Mutating a nanobody against a Mor transcription activator domain-containing protein

The starting design is a 119-residue nanobody (VHH) for which the model finds no reliable placement on its target, a Mor transcription activator domain-containing protein from Bilophila. None of these binders has been made or assayed, so every structure and effect on binding is a prediction.

Target sequence, possibly one domain of the protein: MSEWVSRPDLEELIGREATEQLCEALGGVPFYVPIKPKPDIELAKIVGFGRACALCEAFGGAYITVPLGNRPEPYKVRIMRLIDEGKAPPQIARELGTTERYVRTILSRYQRKPRQLTFF

Starting nanobody: QVQLVESGGGLVQPGGSLRLSCAASGSTSFIIRMGWYRQAPGEQRESVASMLGRSYPSYADSVKGRFTISRDNAKNTVALQMNSLKPEDTAVYYCHAIQSNKYGEDHYWGQGTQVTVSS

This is the structural model for those sequences.
């Protein structure tokens, strides 16, 4: 039987960054935590050997399931990234499966202009 | 034990497309990675694409943008859509899986399927 491990419990055990890496890689997929830590297994490659050792101490010999790591980014974040890449609002709308009007509304709301290059 | 069976190989012209499929059967719980390797005559077997977990893909640089890996966890299958094929993609393509267990990991390989891109 799979044991669900919450995101807060993982963060306490291996920290926030490693938790996100683990959930991104293996979220929703049950996997065994080995009895002994080994540096050459997928778990150690994902979180590093030290944090894999911590997982082995906590769950060694059991299998666990961790939460999904990646949630769809909000349209706002995706639109801002694509405009910063130099893409035009009609292209952004097509890539994201939304309307040009919505894209332009978001850009206006957050004071970004199409084709504007801001140098810092 | 996990058995991997490939399908979809064949002969195509440059610029063509093929779709490889691989099905896992047997004791298929805890398969954490499924993917594809290839080996051309006289060369070492190389990773082509793999899916870690449900949705975390990796690709060799030589195939990025042309090949797309997909995994159906409910059916324990992995597929490789190969577009814009080139003669250098000619190789035997092997399905690969990694299954976790309490002592480590087991690796499984398919029999291979020939892909030939003739100029």

Residues are numbered sequentially along each chain, without an antibody numbering scheme. Each round mutates the parent sequence, meaning the best nanobody so far, and is judged against it. CDR1, CDR2 and CDR3 are the nanobody's binding loops.

Problem 1. What does E105V, in CDR3, do to the starting design?

Solution. It comes out behind in the prediction. Neither the glutamate nor the valine version settles on the target, so no contacts can explain the difference. The nanobody keeps Glu105.

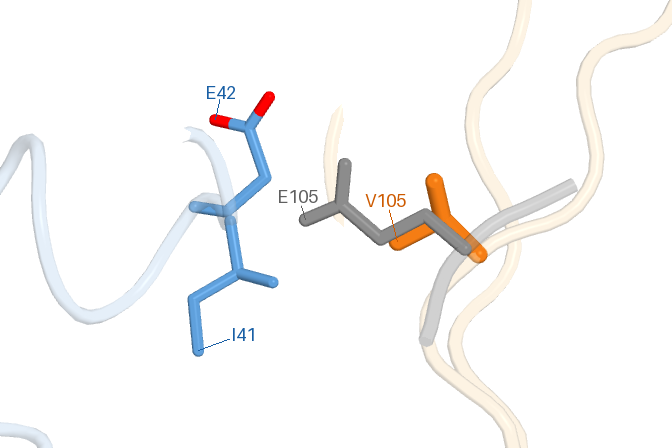
E105V beside target Ile41 and Glu42, with the old side chain gray, the new one orange and the target's residues blue. Dashes in these pictures mark polar contacts in a single prediction; the text counts only contacts that most of the models share.

Problem 2. How does a large aromatic ring at the same position, E105W, fare?

Solution. This mutation is predicted to weaken binding, and the placement remains uncertain. Two hydrophobic replacements of very different size have fallen behind, which suggests that glutamate's polar end matters.

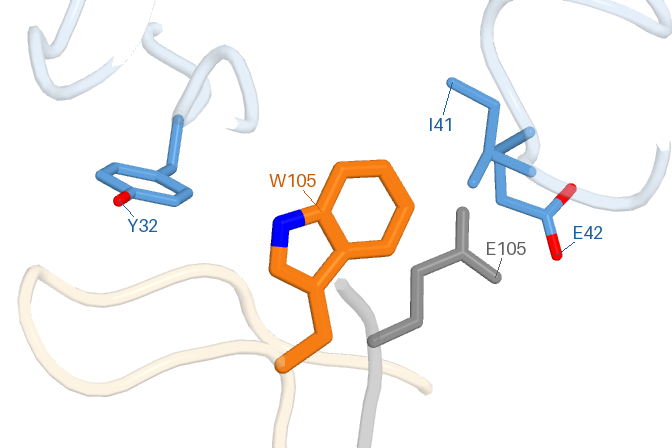
E105W with target Tyr32, Ile41 and Glu42.

Problem 3. What follows from P57T in CDR2?

Solution. The variant is more likely to bind, by the model, and becomes the parent sequence. The nanobody now takes up a defined position, although its Thr57 makes no lasting contact with the target. The benefit is presumably indirect: removing proline's ring may let the neighbouring backbone adopt a more suitable shape.

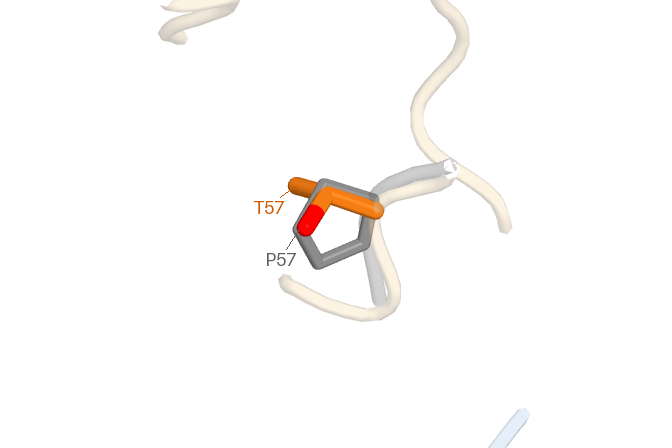
P57T, with the old binder laid onto the new pose and no target residue close enough to draw.

Problem 4. Does shortening a polar CDR3 side chain, N101S, make a difference?

Solution. It is predicted to bind far worse. The nanobody's Asn101 only brushes target Tyr32 and Pro34, yet with serine the model cannot place the binder reliably. Such light contacts do not explain the drop; asparagine may help shape the loop.

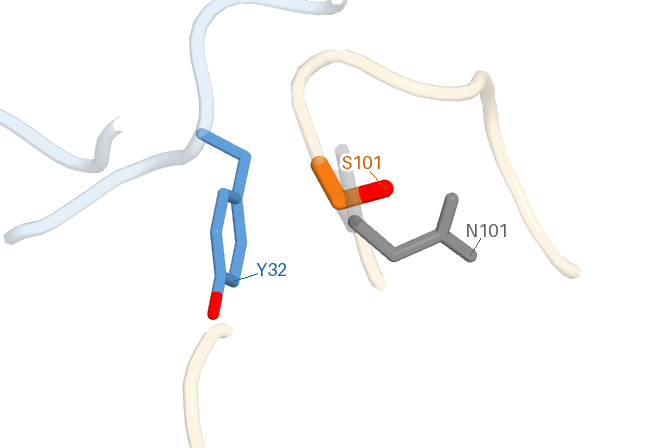
N101S near target Tyr32, with the variant laid onto the parent's pose.

Problem 5. What happens when G53L adds a side chain to CDR2?

Solution. The variant comes out behind in the prediction. Binder Gly53 grazes target Ala25, Leu26 and Val29, whereas leucine rests firmly against Val29. Its neighbours lose out, however: binder Arg54 leaves Val29, and binder Leu52 leaves target Glu42. The added bulk seems to displace existing packing, and glycine stays.

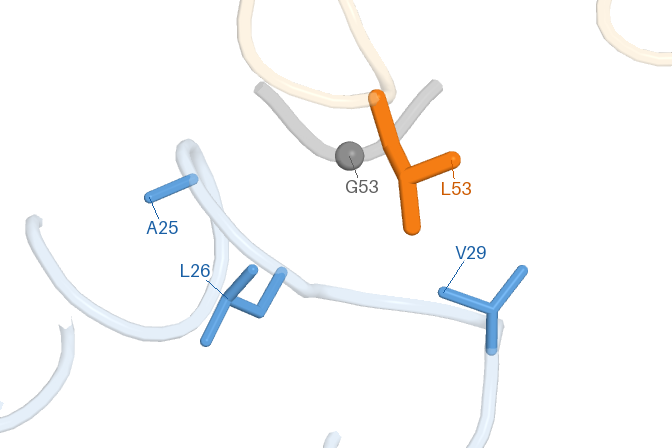
G53L with target Ala25, Leu26 and Val29.

Problem 6. How does F30L+I98N+S100V, spanning CDR1 and CDR3, compare?

Solution. It is much less likely to bind, by the model, and has no dependable placement. In the parent sequence, Phe30 lies against target Pro30, Tyr32 and Tyr63, Ile98 against target Glu42, and Ser100 against target Tyr32, whose backbone it hydrogen-bonds. An aromatic ring, a hydrophobic side chain and a hydroxyl go at once, so the blame cannot be divided.

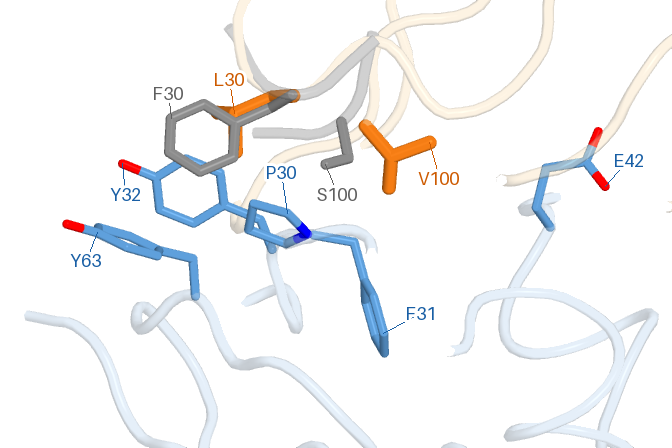
F30L and S100V among target Pro30, Tyr32, Glu42 and Tyr63, with the variant laid onto the parent's pose.

Problem 7. What about F30W+L52Y+N101P, one mutation in each loop?

Solution. The prediction puts it far behind, without a settled position. Binder Leu52 ordinarily nestles among target Ala25, Leu26, Glu42 and Ile46. Tyrosine there or tryptophan at 30 could crowd the interface, and proline at 101 could bend CDR3, but this round cannot tell these possibilities apart.

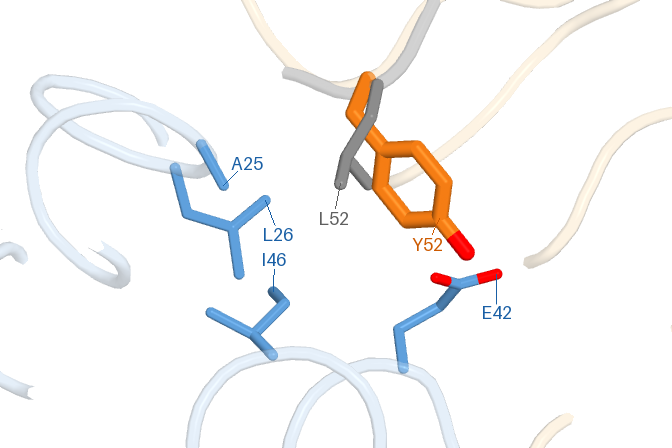
L52Y with target Ala25, Leu26, Glu42 and Ile46, the variant laid onto the parent's pose.

Problem 8. What is the effect of S29R+Y56L+K102R, also spread over the three loops?

Solution. It is predicted to strengthen binding greatly and becomes the parent sequence. Binder Arg29 reaches target Tyr63, where serine had no steady partner; arginine's long, flat-ended side chain suits an aromatic face. Leu56 takes over tyrosine's packing on target Ala25. Arg102, like the lysine before it, lies against target Tyr32, Ile35 and Gly61 and shares a backbone-to-backbone hydrogen bond with Ile35.

Elsewhere, binder Leu52 loses contact with target Glu42, and binder Glu105 no longer holds its negative charge close to that of Glu42. The new packing and reduced repulsion may both help, but no single mutation can claim the gain.

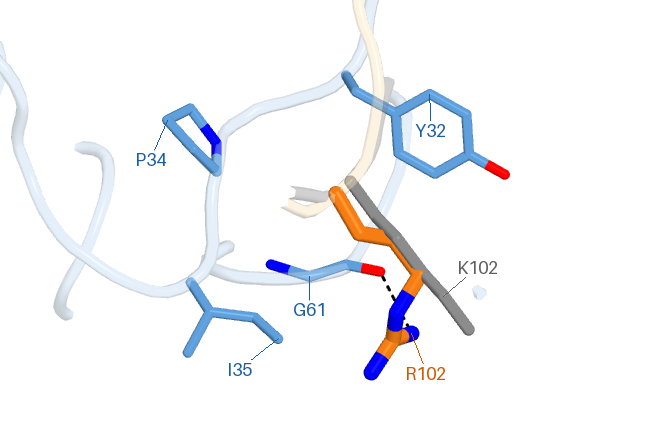
K102R with target Tyr32, Pro34, Ile35 and Gly61.

Problem 9. How does F30Y+R102Q+E105D, in CDR1 and CDR3, fare?

Solution. This variant is predicted to bind worse. Binder Tyr30 retains phenylalanine's partners. Gln102 keeps the backbone bond to target Ile35 but stops packing against it. Asp105 still touches target Ile41 and hydrogen-bonds to the backbone of target Glu42, but loses glutamate's packing on Glu42. Binder Arg29 also leaves target Tyr63. Shorter side chains may cover less surface, though the individual effects are unresolved.

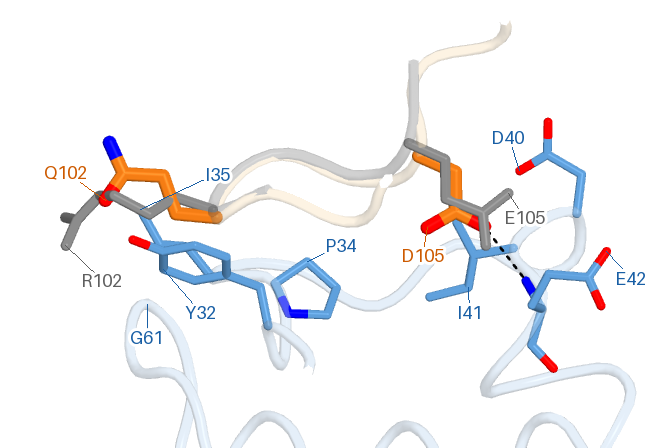
R102Q and E105D with target Tyr32, Ile35, Ile41, Glu42 and Gly61.

Problem 10. What does I98H+S100M+N101L do to CDR3?

Solution. It falls far behind in the prediction, and no reliable pose remains. The mutations replace the isoleucine lying on target Glu42, the serine bonded to the backbone of target Tyr32, and the asparagine that was sensitive by itself in round 4. Any of them could be responsible.

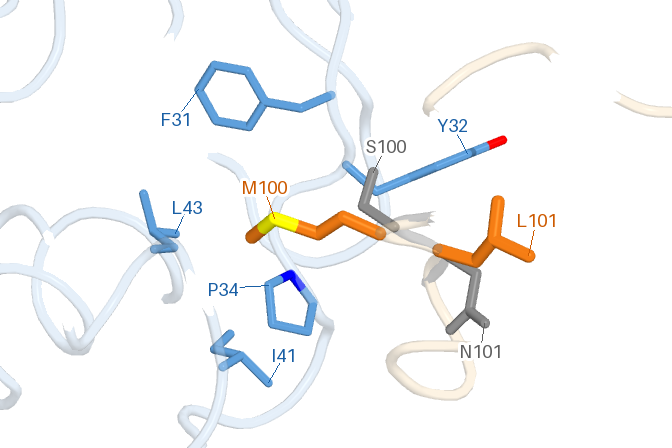
S100M and N101L near target Phe31, Tyr32 and Pro34, with the variant laid onto the parent's pose.

Problem 11. What comes of placing a negative charge in CDR2 with S55D?

Solution. The variant comes out ahead in the prediction and is the new parent sequence. Neither serine nor aspartate touches the target steadily, but neighbouring binder Arg54 gains packing on target Leu68. Aspartate may help position that arginine or offset its charge, which lies near target Arg71.

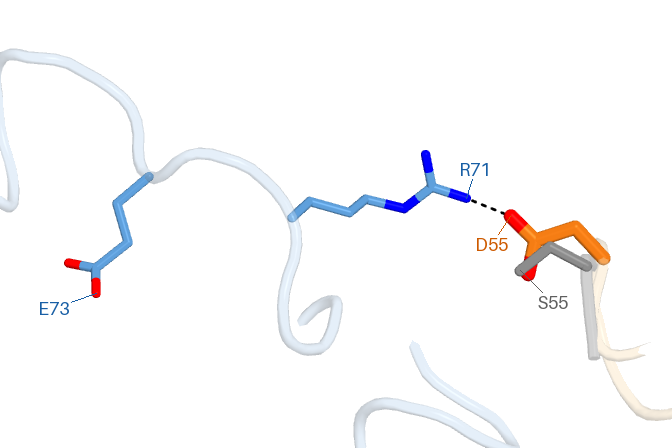
S55D with target Arg71 and Glu73.

Problem 12. How does R102Y, in CDR3, change the prediction?

Solution. Binding is predicted to weaken sharply. The parent's Arg102 packs against target Tyr32, Ile35 and Gly61, and now also hydrogen-bonds to the Gly61 backbone. Tyrosine keeps the packing on Ile35 and Gly61 and the backbone bond to Ile35, but loses Tyr32 and the bond to Gly61.

The nanobody shifts: its Leu52 leaves target Ile46 and its Tyr103 leaves Ile35, while its Met34 meets target Phe120. A rigid ring apparently cannot match arginine's flexible reach and hydrogen-bonding tip.

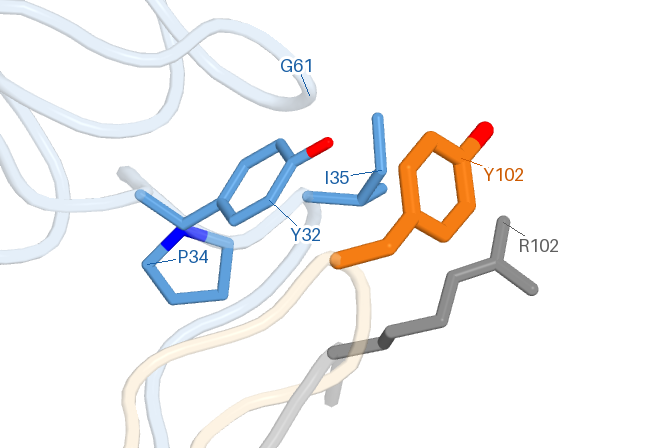
R102Y with target Tyr32, Pro34, Ile35 and Gly61.

Problem 13. What results from I32L+S100L+R102K in CDR1 and CDR3?

Solution. By the model, it is far less likely to bind, and its placement becomes uncertain. Lysine at 102 was compatible with a defined pose earlier, so suspicion leans toward the other mutations without singling one out. Binder Ile32 had packed on target Leu26 and Glu42, and leucine at 100 cannot supply serine's side-chain hydrogen bond.

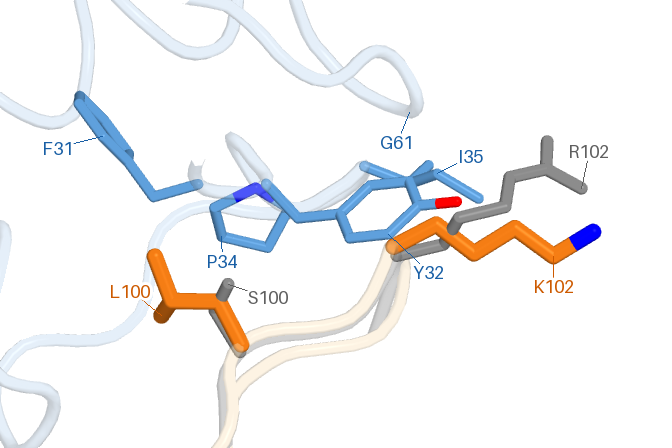
R102K and S100L near target Tyr32, Ile35 and Gly61, with the variant laid onto the parent's pose.

Problem 14. What does F30S do on its own in CDR1?

Solution. The nanobody is predicted to bind much worse. Its Phe30 covers target Pro30, Tyr32 and Tyr63, whereas serine merely skims these and target Phe31, and the pose moves. This patch of rings appears to need a broad nonpolar partner.

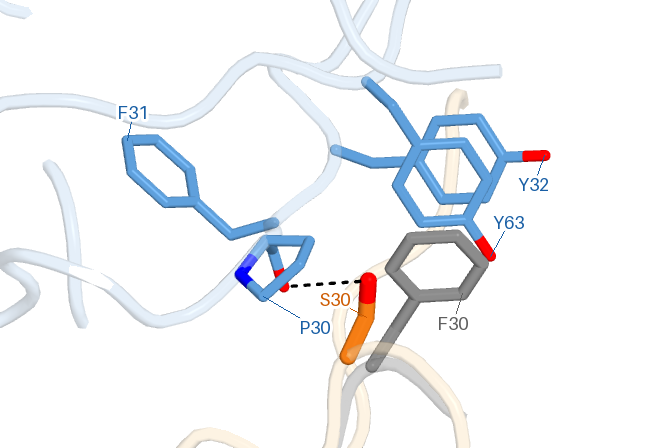
F30S with target Pro30, Phe31, Tyr32 and Tyr63.

Problem 15. How does E105I, in CDR3, fare in the current parent sequence?

Solution. It comes out far behind in the prediction, with no trustworthy pose. Binder Glu105 lies along target Ile41 and Glu42 and hydrogen-bonds to the Glu42 backbone. Isoleucine's side chain cannot accept that bond, and neither can valine's or tryptophan's. Aspartate kept both bond and pose in round 9, supporting the inference that an acceptor matters here.

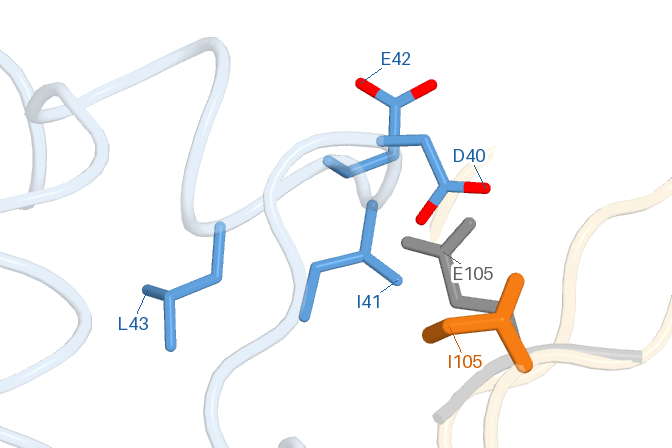
E105I with target Asp40, Ile41, Glu42 and Leu43, the variant laid onto the parent's pose.

Problem 16. What happens with I32N+S100P+R102I in CDR1 and CDR3?

Solution. A large loss of binding is predicted, and the model no longer settles on a position. Asparagine puts a polar group where isoleucine met target Leu26, while proline and isoleucine lack the side-chain donors for the backbones of target Tyr32 and Gly61. Each is a plausible cost, but none is isolated.

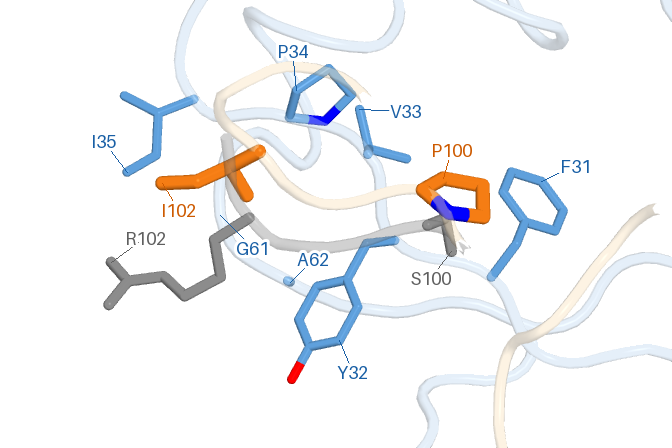
R102I and S100P near target Tyr32, Ile35 and Gly61, with the variant laid onto the parent's pose.

Problem 17. What is the effect of a long, charged side chain in CDR3, G104K?

Solution. The variant is much less likely to bind, by the model. Binder Gly104 lightly touches target Pro34, Lys38 and Ile41; lysine finds no steady partner. The nanobody shifts, its Phe30 and Ser100 losing their packing on target Tyr32 and its Arg54 leaving target Val29. The loop may need glycine's smallness or flexibility, and Lys38 may repel the new charge.

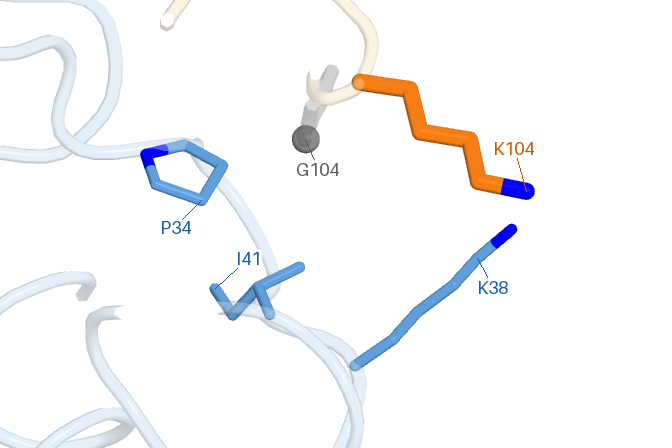
G104K with target Pro34, Lys38 and Ile41.

Problem 18. How does L52I+R54S+L56M, all in CDR2, compare?

Solution. It is predicted to bind far worse and cannot be placed with confidence. In the parent sequence, Leu52 contacts target Ala25, Leu26 and Ile46, Leu56 contacts Ala25, and Arg54 spans target Val29 and Leu68. The leucine replacements change shape while staying hydrophobic, and serine gives up arginine's reach; their separate costs are unknown.

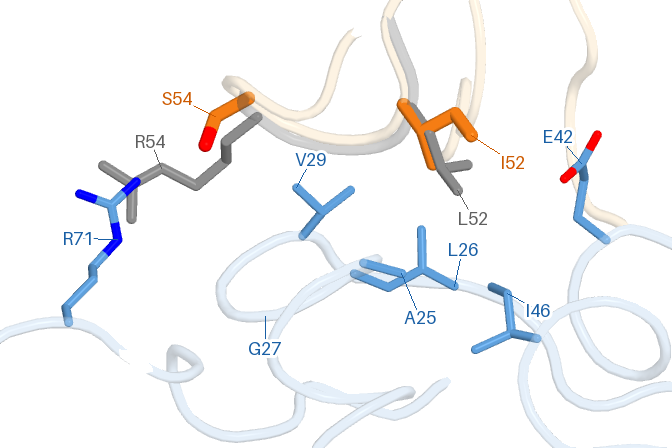
L52I and R54S near target Ala25, Leu26, Val29, Ile46 and Arg71, with the variant laid onto the parent's pose.

Problem 19. What does R54L do alone in CDR2?

Solution. It lands far behind in the prediction, again without a reliable pose. Leucine removes the positive charge near target Arg71 and might seem suited to target Val29 and Leu68. Arginine's length, or its pairing with binder Asp55, presumably matters more than that repulsion, which would also fit the serine variant.

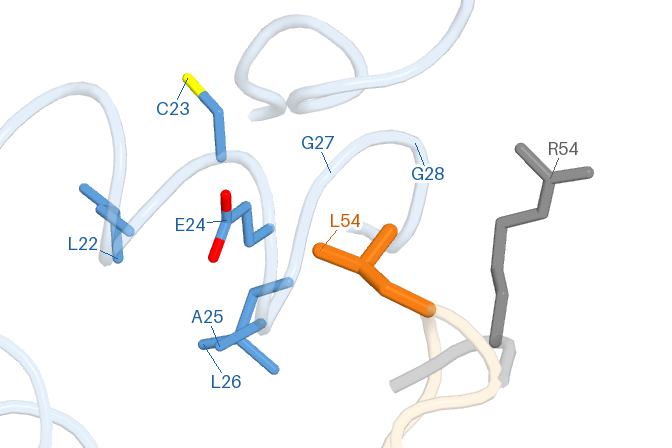
R54L near target Ala25, Leu26 and Gly27, with the variant laid onto the parent's pose.

The best design overall is the parent sequence from round 11, carrying S29R+S55D+Y56L+P57T+K102R. It is predicted to bind far better than the start, and the model is confident of its interface.

Final nanobody: QVQLVESGGGLVQPGGSLRLSCAASGSTRFIIRMGWYRQAPGEQRESVASMLGRDLTSYADSVKGRFTISRDNAKNTVALQMNSLKPEDTAVYYCHAIQSNRYGEDHYWGQGTQVTVSS

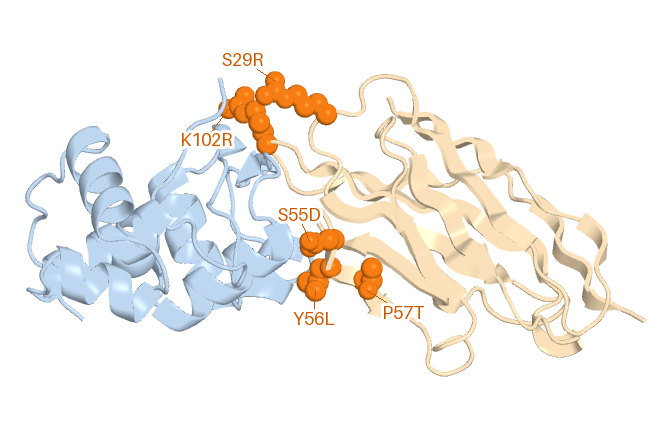
The final complex, with the target pale blue, the binder pale orange and the side chains that differ from the start as orange spheres.

On this target, the predictions favor covering the patch of Pro30, Tyr32 and Tyr63 with an aromatic ring, binder Phe30, with Arg29 alongside. The target's helical surface at Ala25, Leu26, Glu42 and Ile46 takes aliphatic side chains, supplied by binder Ile32, Leu52, Leu56 and Ile98. Binder Arg33, never mutated here, forms a salt bridge with Glu42, and the long Arg54 reaches target Val29 and Leu68.

In CDR3, the predictions favor side chains that can hydrogen-bond to the target's backbone: a small hydroxyl at Ser100 for Tyr32, a long donor at Arg102 for Gly61, and an acceptor at Glu105 for Glu42. Binder Tyr103 adds packing on target Ile35 and a backbone hydrogen bond to target Lys38. Residues with little or no contact count too, with binder Asp55, Thr57 and Asn101 preferred to the alternatives tried.

The predictions argue against bulk at binder Gly53 and Gly104, a small polar residue at 30, leucine at 54, tyrosine at 102 and hydrophobic replacements at 105.